The target is a 4'-phosphopantetheinyl transferase from an unclassified Streptococcus, one of the enzymes that transfer the phosphopantetheine arm of coenzyme A onto carrier proteins. The chain used here may be only one domain of it.

Target sequence: MIYGHGIDIQNFERTRVLLEKYDSIMVDLIYTENEWKFIKQCNTDCIFRATLLFSLKESASKALGTGFRGIKYSDIEIKIEKQAYILNIKEGLFKDNFNALLSFTCDRNNIYTSVILEVEYE

The site is largely helical. The target's Ile25, Met26, Leu29, Ile30, Phe54 and Tyr73 give it a greasy, partly aromatic character, Arg14 and Asp28 add charge, and a loop running from Phe68 to Lys72 borders it.

The binder is a nanobody, a single antibody domain that usually grips through three loops, CDR1, CDR2 and CDR3. Residues are numbered sequentially along each chain, not by an antibody scheme.

Starting binder: QVQLVESGGGSVQAGGSLRLSCAASGVDRSRIAMGWFRQAPGKQREFVAAINIGSGSTYYADSVKGRFTITRDNAKNTMYLQMDSLKPEDTAVYYCNARELLSDLGVYQYWGQGTQVTVSS

Folding the sequences together gives this model.
């Protein structure tokens, strides 16, 4: 059953400004250590990875219906496994166990993300 | 609206200690980094210390590492700066700062009124 659906748009230039101006303090607010490692492994565009992960977290928070009021960015972690993006929500924050379906696209300026959270009723 | 109120400033002899407090209202802890900046007369405002309220991660300027400690009390929405081994060059107006992350990756900054710290040799 679908628990919720969230969408989000994020601008590459705003990400670039954030990372250049507020690197360690704001980065640690948004990204987990594992996520930051993934962002820094980029061969071509760390900005793309940083923007994508932030947008996926925003979409997930909208799918939860909470935004980031009462949950932290680190409570949502995106991992890459076998070339797929996997979104995990920290255990114990919600009574439901979620399965997340992710999609994204981009143009020259922005990334557009979508997160669907599914749950099985007991 | 976020509001920040500093306290705990004053005068002290070199080698002494002071503890600054910053009480915050209107903050959403999940989106806020808090910290301290200082400005000596004729100087630019400089970073001192910061803490991510959610994670508890701390950050210090090299000039204060090992002497200053930033902590938080989330129940009271209050941040503290313990300043030990104070030096005359630490003399400045100290400002509490909050940086709020917006949903479009914008950052909004809030400042307190400032509190004077004076360290005599």
């Amino acid at each position: 059953m679908i628990y919720g659906h969230g969408i989000d748009i994020q601008n590459f230039e705003r990400t670039r400004v954030l990372l250049e101006k507020y690197d360690s303090i704001m980065v640690d607010l948004i990204y987990t250590e594992n996520e930051w490692k993934f962002i820094k492994q980029c061969n071509t565009d760390c900005i793309f990875r940083a923007t994508l992960l932030f947008s996926l977290k925003e979409s997930a928070s909208k799918a939860l219906g909470t935004g980031f009021r009462g949950i932290k960015y680190s409570d949502i972690e995106i991992k890459i496994e076998k070339q797929a993006y996997i979104l995990n929500i920290k255990e114990g924050l919600f009574k439901d166990n979620f399965n997340a379906l992710l999609s994204f696209t981009c143009d020259r300026n922005n990334i557009y993300t979508s997160v669907i959270l599914e749950v099985e009723y007991e | 609206q976020v509001q920040l109120v500093e306290s705990g400033g004053g005068s002290v002899q070199a080698g002494g200690s002071l503890r600054l407090s910053c009480a915050a209202s209107g903050v959403d802890r999940s989106r806020i980094a808090m910290g301290w900046f200082r400005q000596a007369p004729g100087k630019q405002r400089e970073f001192v210390a910061a803490i991510n309220i959610g994670s508890g991660s701390t950050y210090y300027a090299d000039s204060v590492k090992g002497r200053f400690t930033i902590t938080r009390d989330n129940a009271k929405n209050t941040m503290y700066l313990q300043m030990d081994s104070l030096k005359p060059e630490d003399t400045a107006v100290y400002y509490c700062n909050a940086r709020e992350l917006l949903s479009d990756l914008g950052v909004y900054q809030y400042w307190g009124q400032g509190t004077q710290v004076t360290v005599s040799s």

In its modelled complex, CDR3 did much of the work. The binder's Leu101 lay against the target's Met26, Leu29, Ile30, Phe54 and Tyr73, its Leu105 met Thr15 and Phe54, and its Asp104 formed a salt bridge with Arg14. From CDR2, Asn52 and Tyr59 reached the helix around the target's Ile25 and Asp28. From CDR1, Ser30 hydrogen-bonded to the loop's backbone and Arg31 packed against Tyr73.

Every structure and every verdict on binding below was computed, not measured at the bench. Each mutant is compared with the parent, the best design so far.

Mutant 1: positions 31 and 32

For binding to the target, arginine 31 to leucine with isoleucine 32 to valine was predicted to be strongly harmful, so the parent stayed. Both residues sit in CDR1. In the parent, Arg31 packed on the target's Tyr73, while Ile32 only grazed Leu29. The mutant gave no trustworthy pose, so its contacts cannot be compared. Losing the positive charge beside an aromatic ring may have mattered, but the two swaps were not separated.

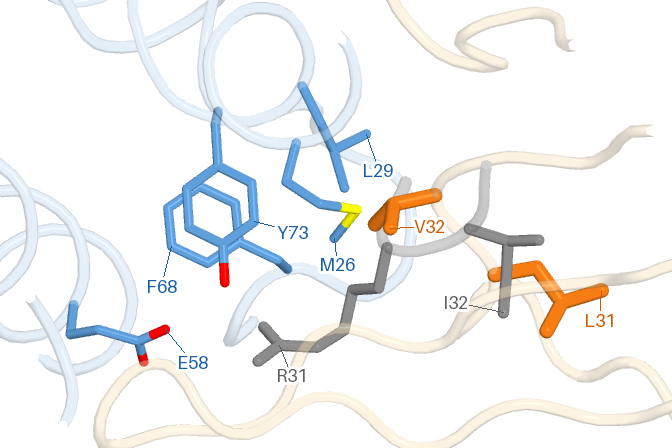
Arginine 31 to leucine and isoleucine 32 to valine, laid onto the parent's pose near the target's Leu29, Phe68 and Tyr73; old side chains are gray, new ones orange and target residues blue. Dashes in these pictures mark polar contacts in a single prediction; the text follows the consensus of the predictions, so the two can differ.

Mutant 2: positions 54 and 105

Scored next were glycine 54 to lysine, in CDR2, and leucine 105 to glutamine, in CDR3. Verdict: a large predicted loss, and the parent was kept. Gly54 had only brushed the target's Lys72, whereas Leu105 packed on Thr15 and Phe54. No reliable pose emerged. One plausible reason is that polar glutamine suited the greasy face of Phe54 less well than leucine did.

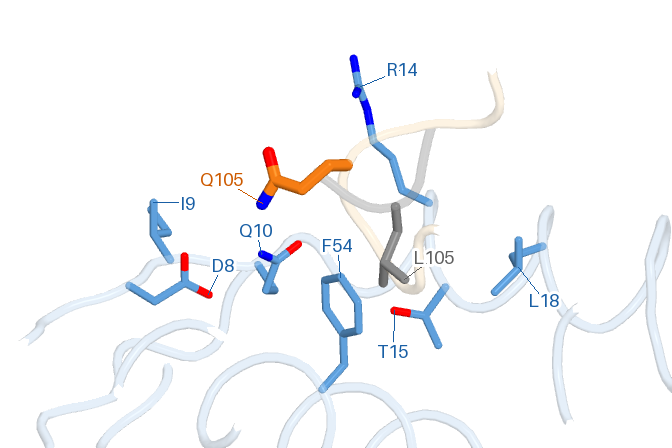
Leucine 105 to glutamine, laid onto the parent's pose, near the target's Arg14, Thr15, Leu18 and Phe54.

Mutant 3: positions 53, 102 and 106

So here's the deal with the mutant carrying isoleucine 53 to leucine, leucine 102 to proline and glycine 106 to threonine: it was predicted to bind the target worse. The parent remained in place. None of these residues had done much. Ile53, in CDR2, had no steady contact, and in CDR3 Leu102 and Gly106 merely grazed the target's Phe54 and Arg14. With no dependable pose for the mutant, the contacts do not explain the drop.

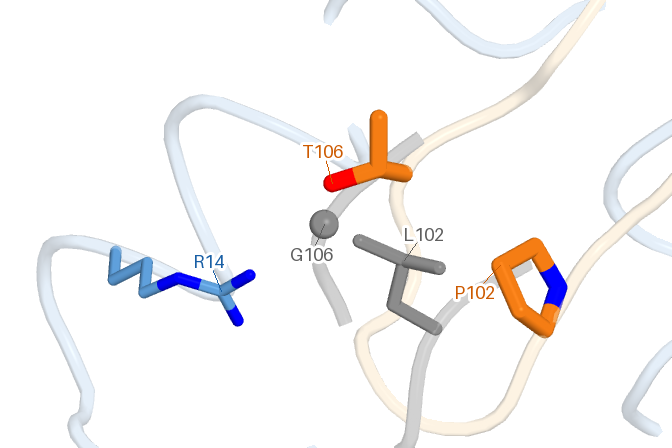
Glycine 106 to threonine and leucine 102 to proline near the target's Arg14.

Mutant 4: positions 54, 57 and 101

Benchmarked against the parent, the mutant with glycine 54 to proline, serine 57 to arginine and leucine 101 to isoleucine was predicted to rank higher for binding, and it became the new parent. In CDR2, Pro54 now packed on the target's Leu29 and Lys72, and Arg57, where serine had touched nothing steadily, formed a salt bridge with Asp28. In CDR3, Ile101 kept only its packing on Ile30. The unchanged Arg99 shifted too, gaining a salt bridge with Asp23. The new charge pairing probably helped, though three swaps share the result.

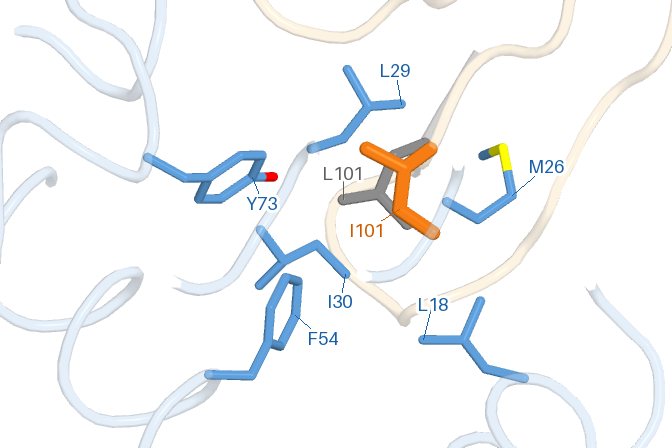
Leucine 101 to isoleucine near the target's Met26, Leu29, Ile30, Phe54 and Tyr73.

Mutant 5: positions 99 and 106

Predicted binding to the target after arginine 99 to glycine and glycine 106 to lysine, both in CDR3: reduced, tentatively. The parent was retained. Its Arg99 had paired with the target's Asp23 and packed on Met26; Gly99 only skimmed Met26 and Leu29. Lys106 found no steady contact. The likeliest reason is the missing charge and bulk at position 99, although the lysine cannot be ruled out.

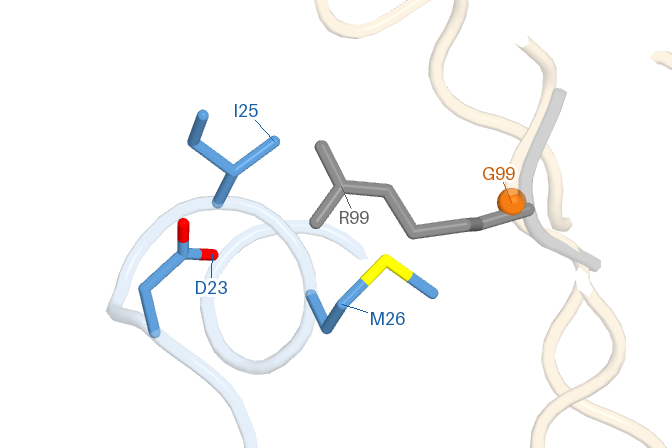
Arginine 99 to glycine near the target's Asp23, Ile25 and Met26.

Mutant 6: positions 100, 104 and 105

For binding to the target, glutamate 100 to tyrosine, aspartate 104 to serine and leucine 105 to phenylalanine, all in CDR3, were together predicted to be harmful, and the parent held. Phe105 actually touched more of the target than leucine had, adding Leu18, Leu19, Tyr22, Ile30 and Tyr31 to Thr15 and Phe54. Ser104 kept a backbone hydrogen bond to Arg14 but, being uncharged, lost the salt bridge. That loss may have outweighed the extra packing. Tyr100 made no steady contact.

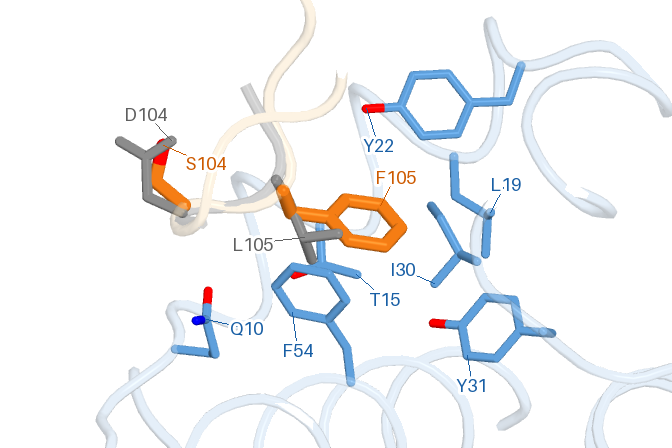
Leucine 105 to phenylalanine and aspartate 104 to serine near the target's Thr15, Tyr22, Ile30 and Phe54.

Mutant 7: positions 31, 99 and 106

Scored here were arginine 31 to methionine, arginine 99 to phenylalanine and glycine 106 to tyrosine. Verdict: a large predicted loss, leaving the parent unchanged. In the parent, Arg31 packed on the target's Tyr73, Arg99 held its salt bridge with Asp23, and Gly106 scarcely met Arg14. The mutant had no trustworthy pose. Removing two positive charges at once is a reasonable suspect, but the bulky Tyr106 arrived with them.

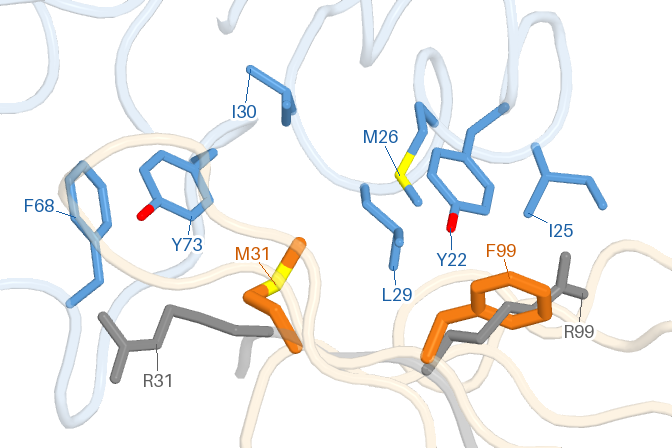
Arginine 99 to phenylalanine and arginine 31 to methionine near the target's Tyr22, Met26, Phe68 and Tyr73.

Mutant 8: positions 30, 32, 55 and 102

So here's the deal with the mutant combining serine 30 to glycine, isoleucine 32 to glycine, serine 55 to leucine and leucine 102 to phenylalanine: it was predicted to bind the target worse, so the parent was not replaced. Ser30 had hydrogen-bonded to the backbone of the target's Phe68; glycine, with no side chain, could not. Leu55 gained packing on Lys72, while positions 32 and 102 still made only marginal contact. Elsewhere, Ala33 lost its packing on Leu29 and Asn52 its hydrogen bond to the backbone of Asp28.

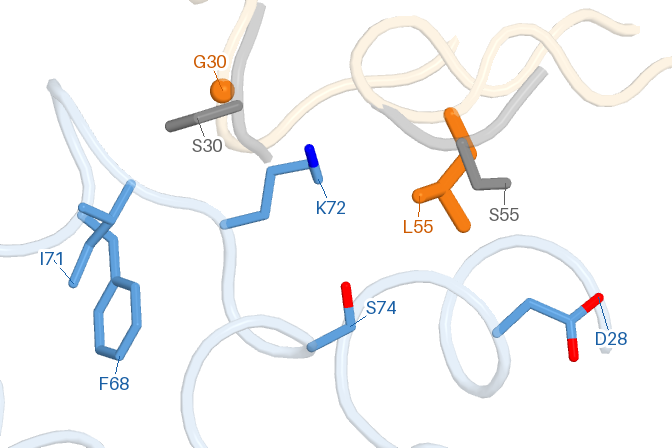
Serine 30 to glycine and serine 55 to leucine near the target's Phe68, Ile71 and Lys72.

Mutant 9: positions 101, 105 and 106

Benchmarked against the parent, the mutant with isoleucine 101 to valine, leucine 105 to aspartate and glycine 106 to leucine was predicted to rank far lower for binding, and the parent went forward. Val101 packed more widely than isoleucine, on the target's Leu29, Ile30, Phe54 and Tyr73. Asp105, however, gave up Thr15 and Phe54 and only brushed Arg14. Leu106 packed on Arg14, but Asp104 lost its salt bridge with that residue. A charged side chain replacing a greasy one at position 105 is the likeliest culprit.

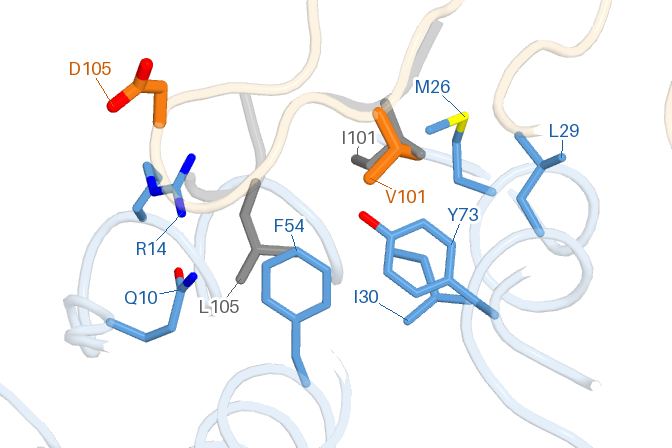
Isoleucine 101 to valine and leucine 105 to aspartate near the target's Arg14, Leu29, Ile30 and Phe54.

Mutant 10: positions 28, 33, 105 and 106

Predicted binding to the target after aspartate 28 to isoleucine, alanine 33 to phenylalanine, leucine 105 to aspartate and glycine 106 to tryptophan: greatly reduced, tentatively. The parent carried on. In it, the binder's Asp28 just reached Phe68, Ala33 packed on Leu29, and Leu105 covered Thr15 and Phe54. No reliable pose was found for the mutant. Charge at position 105 may again have hurt, but two large aromatic residues came in beside it.

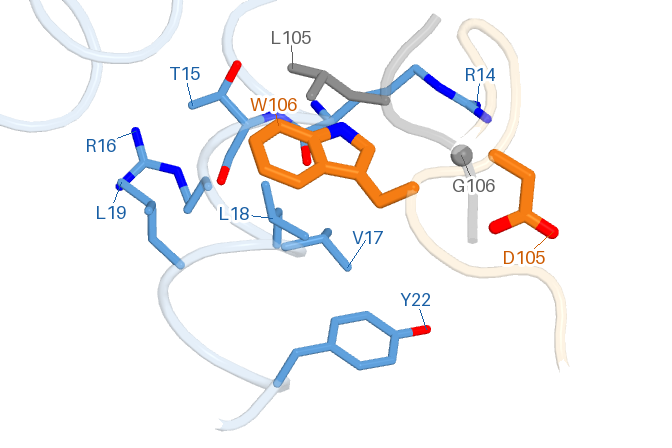
Glycine 106 to tryptophan and leucine 105 to aspartate, laid onto the parent's pose, near the target's Arg14, Thr15, Leu18 and Tyr22.

Mutant 11: positions 31 and 105

For binding to the target, arginine 31 to lysine with leucine 105 to methionine was predicted to be beneficial, and this mutant became the parent. Lys31 kept the positive charge but packed on the target's Phe68 instead of Tyr73. Met105 still covered Thr15 and Phe54. Both swaps preserved the character of the original side chain, which probably explains why the interface tolerated them; the contacts do not show where the gain came from.

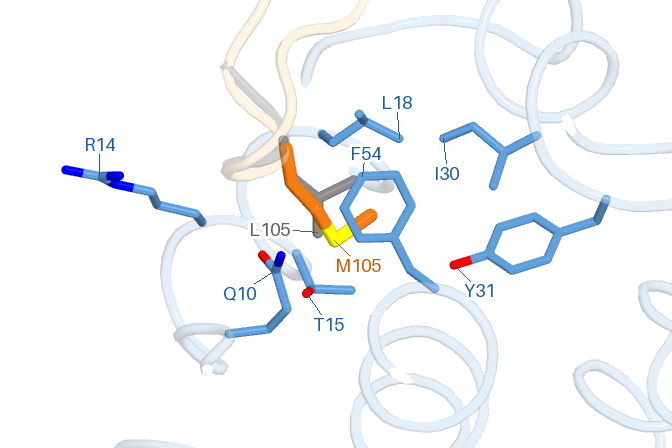
Leucine 105 to methionine near the target's Thr15, Leu18, Ile30 and Phe54.

Mutant 12: positions 28, 52 and 106

Scored together were aspartate 28 to asparagine, asparagine 52 to leucine and glycine 106 to threonine. Verdict: a predicted gain, and a new parent. In CDR1, the side chain of Asn28 hydrogen-bonded to the backbone of the target's Phe68. In CDR2, Leu52 gave up a hydrogen bond to the backbone of the target's Asp28 but packed on Ile25, Asp28 and Leu29. Thr106 barely met Arg14. Greasy leucine probably suits this helix face, though the swaps were not tested apart.

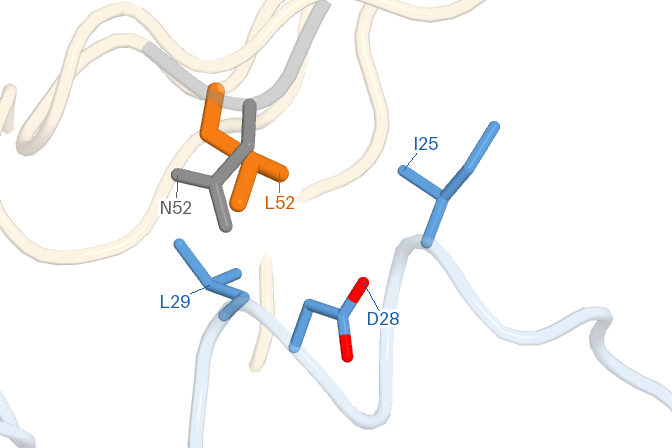
Asparagine 52 to leucine near the target's Ile25, Asp28 and Leu29.

Mutant 13: positions 102 and 106

So here's the deal with the mutant carrying leucine 102 to isoleucine and threonine 106 to isoleucine, both in CDR3: it was predicted to bind the target far worse, and the parent stood. Leu102 had only grazed the target's Phe54, and Thr106 its Arg14. The mutant lacked a dependable pose, and such slight contacts cannot account for so large a drop.

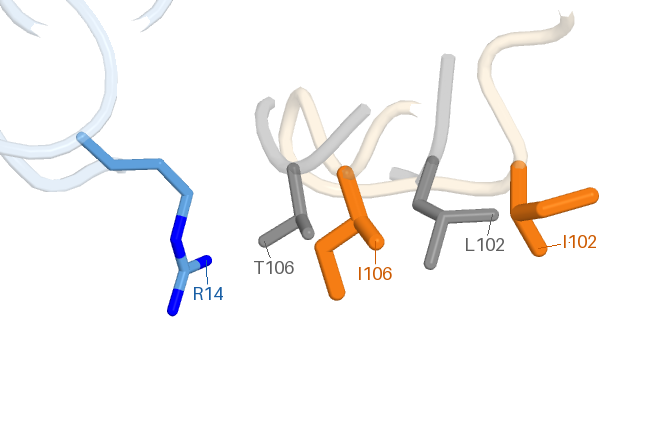
Leucine 102 to isoleucine and threonine 106 to isoleucine near the target's Arg14.

Mutant 14: positions 30, 32, 102 and 109

Benchmarked against the parent, the mutant with serine 30 to methionine, isoleucine 32 to valine, leucine 102 to glycine and glutamine 109 to glutamate was predicted to rank higher for binding, and it took over as parent. Ser30 had packed on the target's Phe68 and hydrogen-bonded to the backbone of Ile71. Met30 gave up that bond but spread across Phe68, Arg69, Gly70, Ile71 and Lys72, probably because it is longer and greasier. The other three positions made slight contact or none, so their share is unclear.

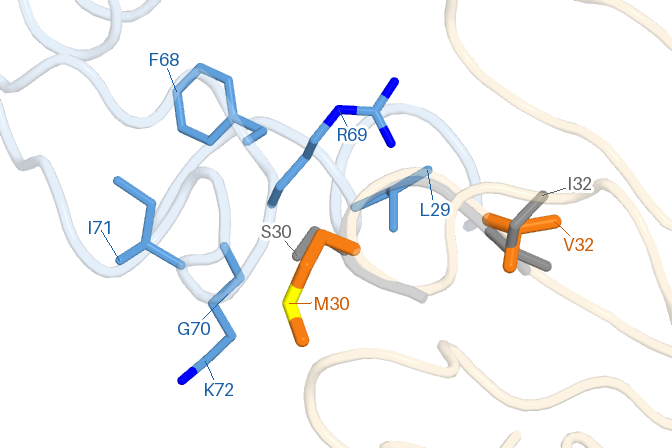
Serine 30 to methionine and isoleucine 32 to valine near the target's Leu29, Phe68, Arg69, Gly70, Ile71 and Lys72.

Mutant 15: positions 57, 99 and 106

Predicted binding to the target after arginine 57 to serine, arginine 99 to isoleucine and threonine 106 to serine: greatly reduced, tentatively. The parent survived. Its Arg57 and Arg99 had formed salt bridges with the target's Asp28 and Asp23, and neither replacement carries a charge. Losing both pairings is the natural explanation, though no trustworthy pose was available to confirm it.

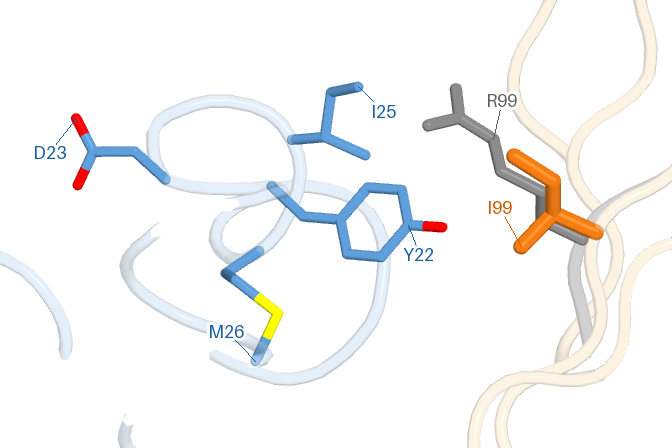
Arginine 99 to isoleucine near the target's Tyr22, Asp23, Ile25 and Met26.

Mutant 16: positions 31, 54 and 59

For binding to the target, lysine 31 to glutamate, proline 54 to isoleucine and tyrosine 59 to phenylalanine were together predicted to be strongly harmful, and the parent was kept. Lys31 had packed on the target's Phe68 and Tyr73; Glu31, with its charge reversed, met Leu29 instead. Ile54 kept Lys72 but lost Leu29. Phe59 still packed on Ile25 and Asp28, yet without a hydroxyl it lost the hydrogen bond to Asp28. Met30 and Asn28 also loosened their hold on the loop. The reversed charge may have contributed most, but nothing isolates it.

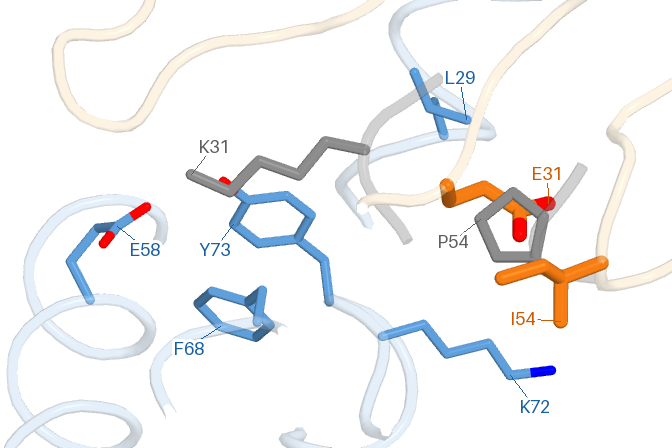
Lysine 31 to glutamate and proline 54 to isoleucine near the target's Leu29, Phe68, Lys72 and Tyr73.

What this target wants

The best design was therefore mutant 14, predicted to bind far better than the starting nanobody. Whether it truly binds is unknown.

Final binder: QVQLVESGGGSVQAGGSLRLSCAASGVNRMKVAMGWFRQAPGKQREFVAAILIPSGRTYYADSVKGRFTITRDNAKNTMYLQMDSLKPEDTAVYYCNAREIGSDMTVYEYWGQGTQVTVSS

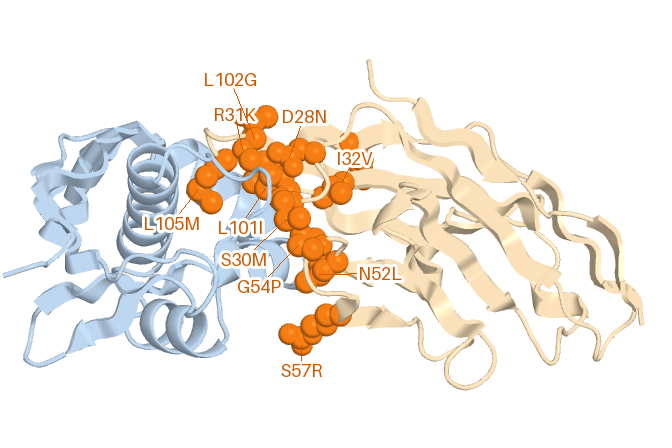
The whole final complex, with the target in pale blue, the binder in pale orange and the side chains that differ from the start as orange spheres.

The predictions favor a binder that meets the greasy helix with greasy side chains and its acidic residues with positive ones. In CDR3, position 105 wants an uncharged, greasy side chain against the target's Thr15 and Phe54: leucine and methionine served, mutants with glutamine or aspartate fared far worse, and phenylalanine came out worse in mixed company. Position 101 suits isoleucine. Arginine at 99 pairs with Asp23, and every mutant that replaced it lost ground. Aspartate at 104 is best kept opposite Arg14.

In CDR2, leucine at 52, proline at 54 and arginine at 57 all arrived in improved mutants, the last pairing with the target's Asp28. Tyrosine at 59 packs and hydrogen-bonds there, and is better left alone. In CDR1, position 31 favors a positive charge near Phe68 and Tyr73, whether arginine or lysine; leucine, methionine and glutamate all appeared in much weaker mutants. Methionine at 30 covers the loop broadly, and asparagine at 28 can hydrogen-bond to its backbone.

Position 106 calls for caution: large or greasy residues there appeared only in losing mutants, but always alongside other swaps, and threonine appeared in both a loss and a gain. More contact was no guarantee either, as phenylalanine 105 and valine 101 showed.